# Designing a minibinder for a LexA DNA-binding domain

How does a small protein grip a surface where exposed hydrophobic side chains sit among lysines? Covering the oily groups is favorable, but charges nearby need either water or a partner. That is the problem posed by our target, a LexA repressor DNA-binding domain-containing protein from an uncultured Polaribacter species.

The target: MKKFNLTKKQLKLFNFIKKYIDENNMAPSYEEMKVGTGVSSKCLIFVKINQLQERGWIEKLPGKSRSIIIKV

Our starting binder, 88 residues long: SRRERRRIRREIERLGREVAAGRSRNPARTARELQRLYRILVAANDDEDDPLLEMLMAVMNRLGRAIFGDRYDINDPDDMERFLRYRQ

Folding the sequences together gives this model.
Amino acid sequence: MKKFNLTKKQLKLFNFIKKYIDENNMAPSYEEMKVGTGVSSKCLIFVKINQLQERGWIEKLPGKSRSIIIKV
Amino acid sequence: SRRERRRIRREIERLGREVAAGRSRNPARTARELQRLYRILVAANDDEDDPLLEMLMAVMNRLGRAIFGDRYDINDPDDMERFLRYRQ
């Protein structure tokens, strides 16, 4: 799968997710991502997660919390 | 492009007026148009605090409440997913 460059705020979220998984051995919740990155709402977090997936950096399972996997 | 963003803004404003007035004659078709615009704006990806995407989500939230009930909340990821999958 081909990866595309991330914007500054997309990269901030990606790095938060990566660090969270490294420290906790599980994916963060949407609330934790919102708080940890300073984004104003969970629906904006949802949008950014979809963008990270479209750009090849993560996968998630629809409708499942804590389902994010980093793609290498 | 700036021209396409103005076109999208006009479409969002039109759909927003239909939903706000309670005059969506075909809610499933209105939802499909909102879903299409969502995919365009997400793919364009310019988007930190994109005012068009915020406008679109407000319209989706209002329509979602009309379709799914007053407890519908676009800020709930499950409800966001539910709207994006809605058909008919």

Every structure here is modelled, and every change in binding is judged by a computed interface score, with no lab measurement. Each design makes substitutions in the binder, starting from the best design so far, and is compared with it.

## The acidic loop and helix 4

We begin with E48A and E81F, and predicted binding is reduced. Originally, loop residue E48 rests against target K9, while E81 in helix 4 lies on target F46 and forms a salt bridge with target K60. The variant cannot be placed reliably. Removing acids near lysines may be the cost, but we cannot separate the substitutions.

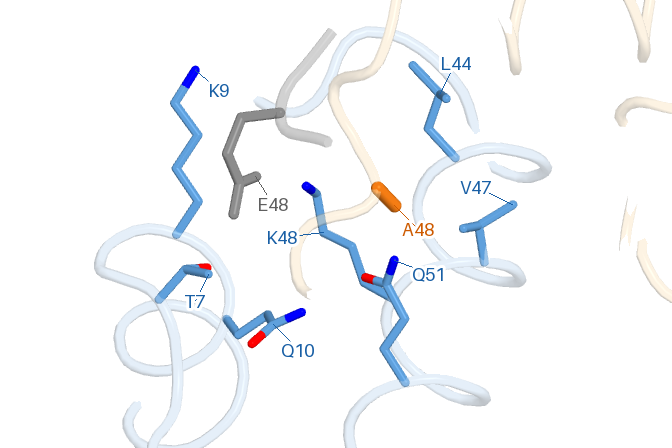
E48A, overlaid on the earlier pose near target K9, Q10 and K48, with the old side chain gray, the new one orange and target residues blue. In every panel, a dashed line is a polar contact in that particular model; the discussion ignores those that don't recur across predictions.

Next comes L84R, which is inferior by the score. L84 in helix 4 sits against target F46, and with arginine there the model finds no convincing arrangement. A charged group is probably a poor replacement for leucine beside this ring.

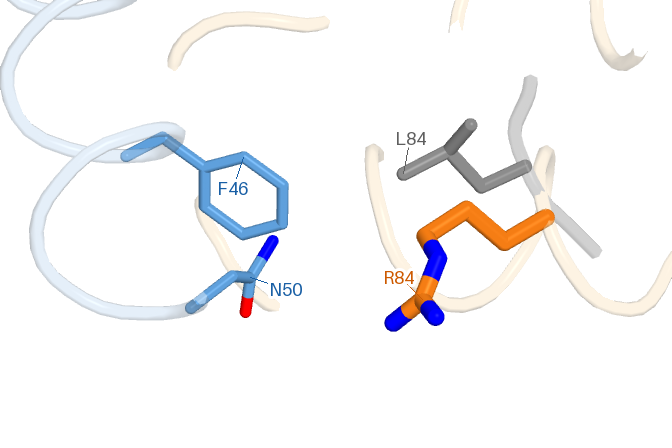
L84R beside target F46 and N50.

Now take two loop substitutions, D47K and I74E. Predicted binding is essentially unchanged. Position 47 has no steady partner either way, and position 74 only grazes target C43. Elsewhere the binder trades contacts with target V47 and C43 for others with T7, N50 and E54. We keep the starting design.

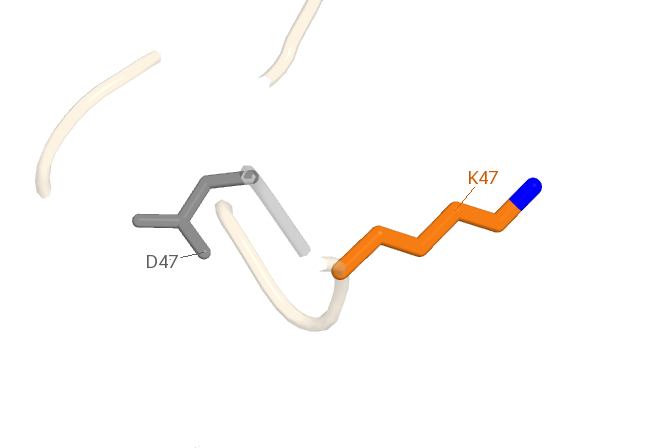
D47K, with the old binder overlaid on the new pose and no target residue near enough to draw.

What about E81K with L84W? This design is far inferior by the score, and its placement is uncertain. Both original residues touch target F46, and E81 also pairs with target K60. Charge repulsion and tryptophan's bulk are both plausible causes.

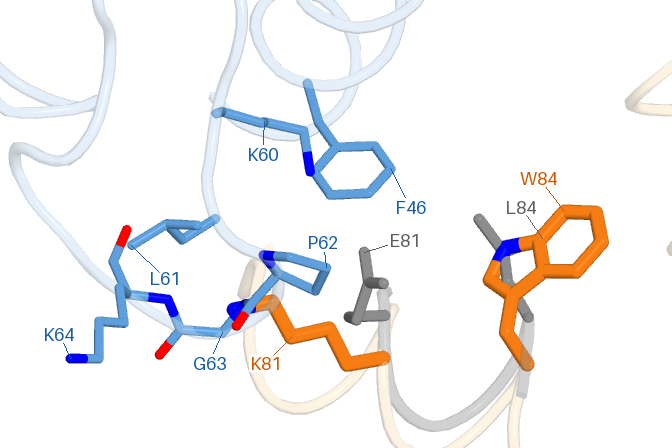
E81K and L84W, overlaid on the earlier pose near target F46 and K60.

## Helix 3

We turn to M57F, and predicted binding is greatly improved. Methionine touches target C43; phenylalanine reaches both C43 and L44. Its broad, rigid ring presumably covers this hydrophobic patch better. Binder V42 also gains contact with target V47, and binder D47 and E48 form salt bridges with target K48 and K9, respectively. Meanwhile, binder Y38 loses its hydrogen bond to target N50, and binder L53 leaves target V47. We carry F57 forward.

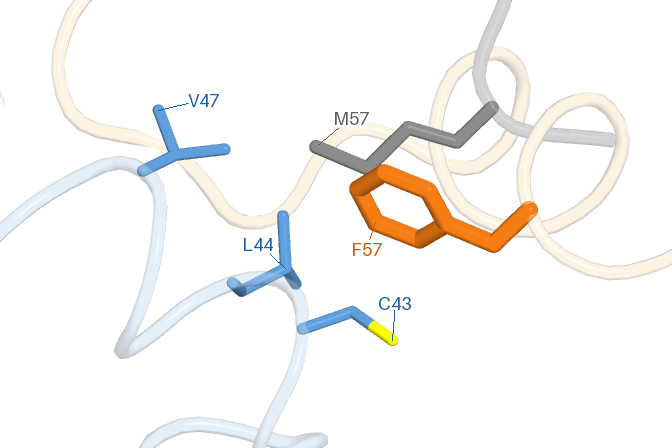
M57F with target C43, L44 and V47.

## The approach to helix 4

With N75S and P77V, predicted binding stays about level. Loop position 75 still skims target K42 and C43, and valine in helix 4 meets target Y30 and F46 as proline does, suggesting that another small nonpolar residue can serve. Binder D47 loses its salt bridge to target K48 without evident cost. Neither substitution is kept.

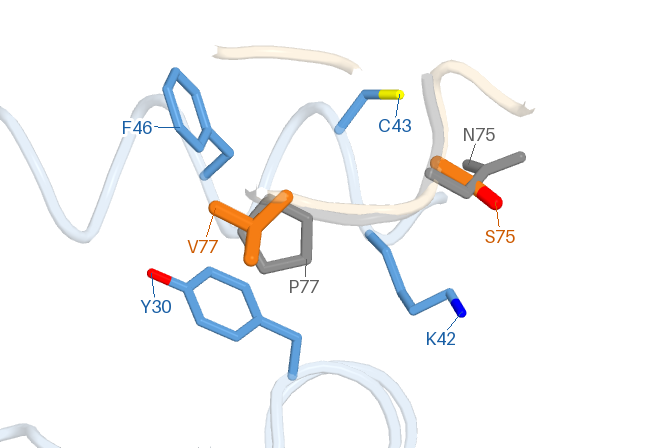
P77V and N75S with target Y30, K42, C43 and F46.

I74T, on its own, is inferior by the score. In the best design so far, I74 packs against target C43, which the smaller, more polar threonine hardly reaches. Binder N75 gains contacts with that cysteine, including a backbone hydrogen bond, apparently without compensating. Why is I74E tolerated earlier? Perhaps because isoleucine has little contact to lose in the starting design.

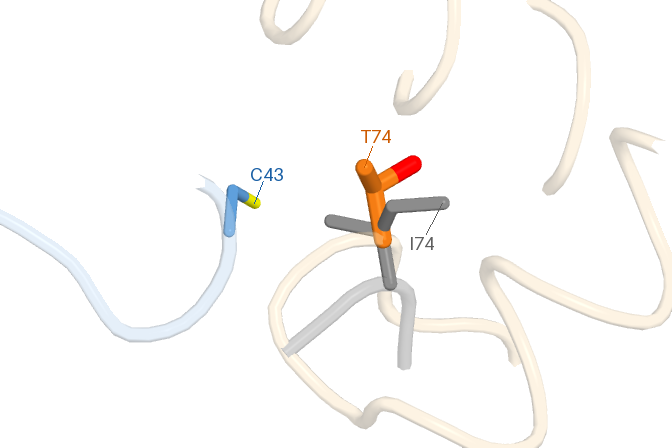
I74T beside target C43.

Try P77E, and predicted binding is reduced. Glutamate keeps the contact with target Y30 but loses F46. Binder D78 gains a hydrogen bond to the backbone of target G63, and binder D47 again loses its salt bridge. Since the valine design tolerates that same loss, the likelier problem is a charge where the aromatic rings favor nonpolar cover.

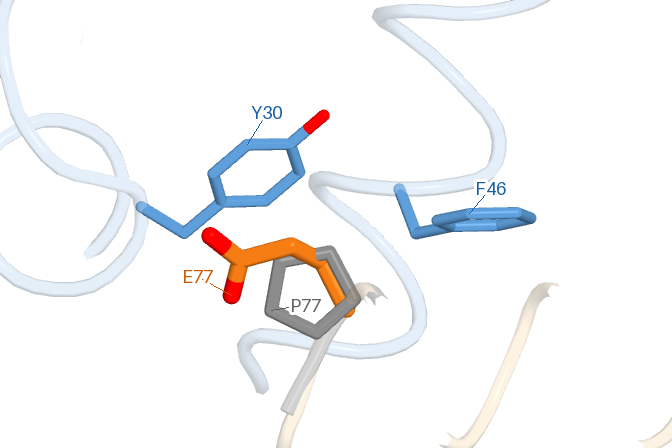
P77E with target Y30 and F46.

The design combining P27H and N75G is superior by the score. Position 27 in helix 2 makes no lasting target contact, and glycine, like asparagine, merely brushes target K42 and C43. Glycine might ease the loop's turn, but the contacts do not explain the gain or say which substitution supplies it. Both go forward.

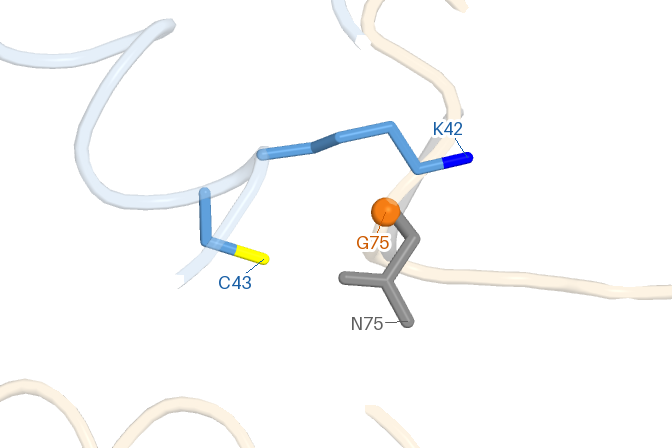
N75G near target K42 and C43.

## The hydrophobic face and its flanking loops

Consider V42L with M80L: predicted binding is sharply reduced. Position 42 in helix 2 still touches target V47, and position 80 in helix 4 still touches target C43 and F46. However, binder F57 loses target L44, and binder D49 exchanges its hydrogen bonds to target S40 for a salt bridge with target K48. Altered side-chain shapes may shift the whole fit, even though both remain hydrophobic.

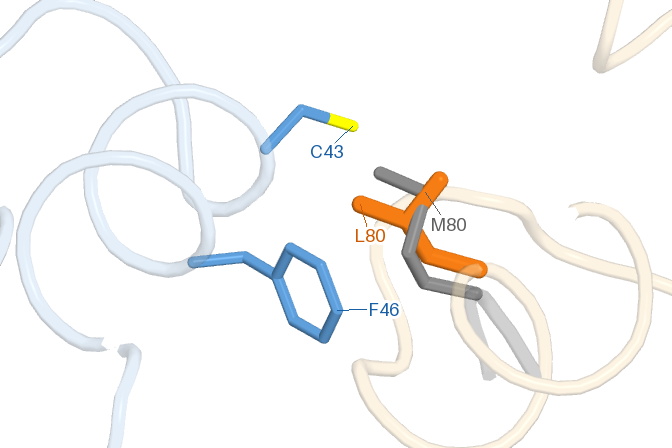
M80L with target C43 and F46.

Pairing D50L with P77F gives a design that is far inferior by the score. Loop position 50 goes from grazing target L44 to lying against target K9, while F77 adds target K42 and I45 to proline's partners. Other contacts appear too, but binder V42 leaves target V47, binder E48 loses its salt bridge, and binder D49 loses its bond to the backbone of target S40. The new packing seems to come at the expense of existing interactions.

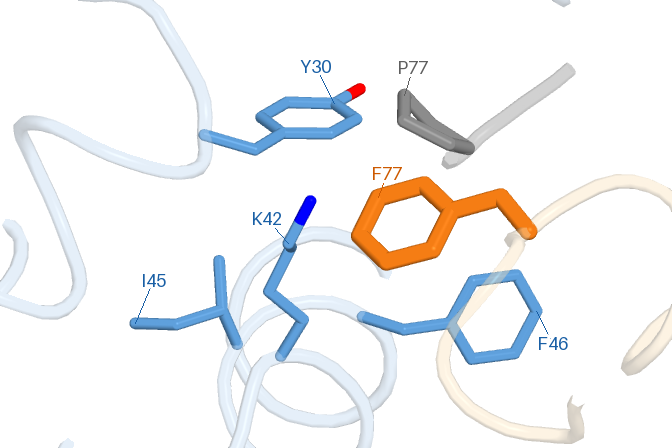
P77F among target Y30, K42, I45 and F46.

With I74P and D76T, predicted binding is greatly reduced. Proline gives up isoleucine's packing on target C43, and position 76 has no steady partner before or after. Binder D46 gains a salt bridge to target R55, but the salt bridge to target K9 and the hydrogen bonds to target S40 disappear. Either substitution could be reshaping the loop before helix 4.

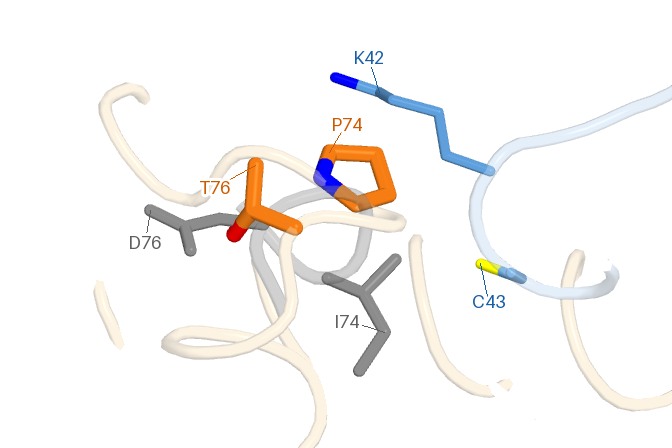
I74P and D76T near target K42 and C43.

## Along the helices and the loop after helix 2

A66E leaves predicted binding about unchanged. Neither residue at this helix 3 position holds a target contact, so the added charge probably stays in water. We keep alanine.

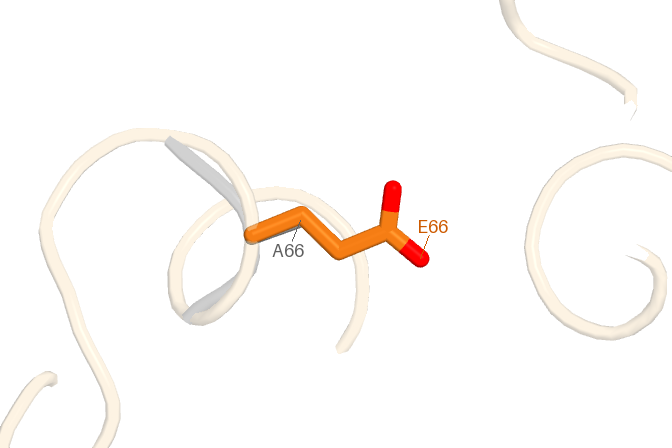
A66E, with no target residue near enough to draw.

N45R comes out roughly equal by the score. Asparagine in this loop only just reaches target Q51, and arginine finds no steady partner, so there seems little to lose. Asparagine stays.

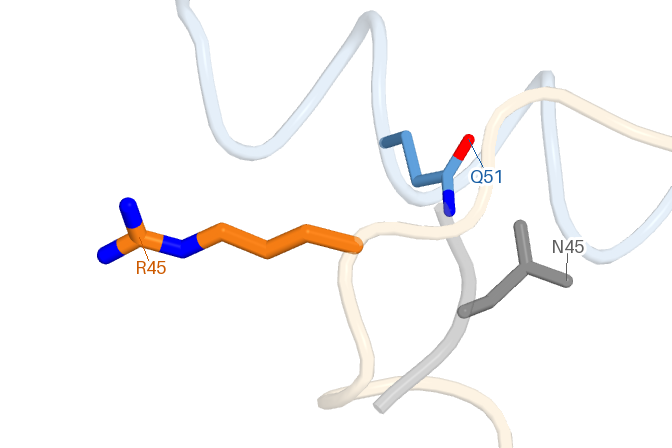
N45R near target Q51.

For R85H, predicted binding is effectively unchanged. Although it neighbors binder L84 in helix 4, position 85 does not consistently engage the target with either side chain. We retain arginine.

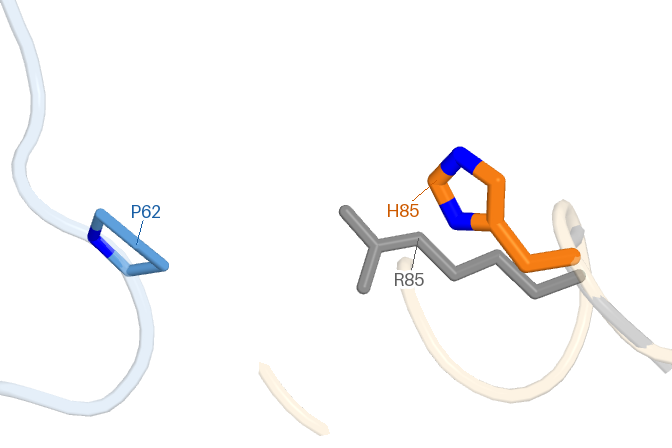
R85H near target P62.

E54L is about level by the score. Glutamate in helix 3 hydrogen-bonds to target S40 and S41 and lies against target L44; leucine keeps only the packing. Those bonds may be worth little more than bonds to water, or leucine's hydrophobicity may offset their loss. The substitution is not kept.

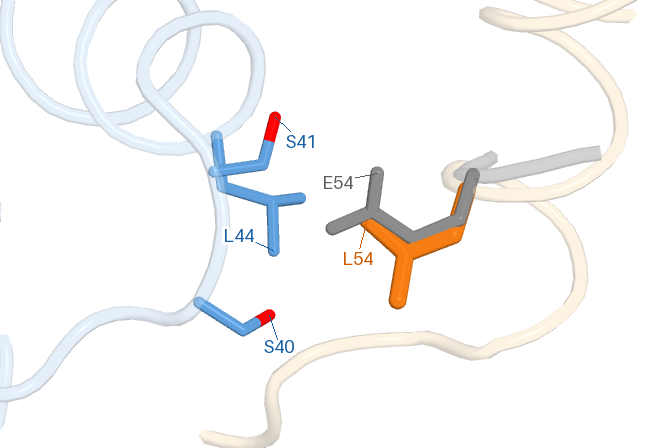
E54L with target S40, S41 and L44.

## The whole interface

The best design overall carries P27H, M57F and N75G. It is far superior to the start by the score, with a confidently predicted interface.

Its sequence: SRRERRRIRREIERLGREVAAGRSRNHARTARELQRLYRILVAANDDEDDPLLEMLFAVMNRLGRAIFGDRYDIGDPDDMERFLRYRQ

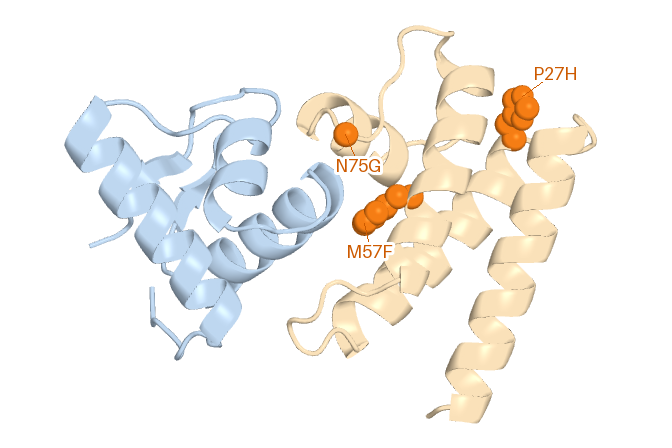
The final complex, with the target pale blue, the binder pale orange and side chains that differ from the start as orange spheres.

So what does this target want? The predictions favor a closely fitted hydrophobic face. The clearest lesson is an aromatic ring at binder position 57, covering target C43 and L44. Around it, binder I74 and M80 meet target C43, binder Y38 and V42 cover target V47, and binder M80 and L84 meet target F46. A small nonpolar residue at position 77 suits target Y30 and F46.

At the edges, the favored design keeps acids: binder E48 for target K9, binder E81 for target K60, and binder D49 for target S40. Binder H27 and G75 are favored as a pair, for reasons that remain unclear.

The predictions argue against glutamate at 77, arginine at 84 and threonine at 74. More tentatively, because the evidence comes from paired substitutions, they discourage enlarging or reshaping side chains at 42, 77, 80 and 84, even when local contacts survive or grow.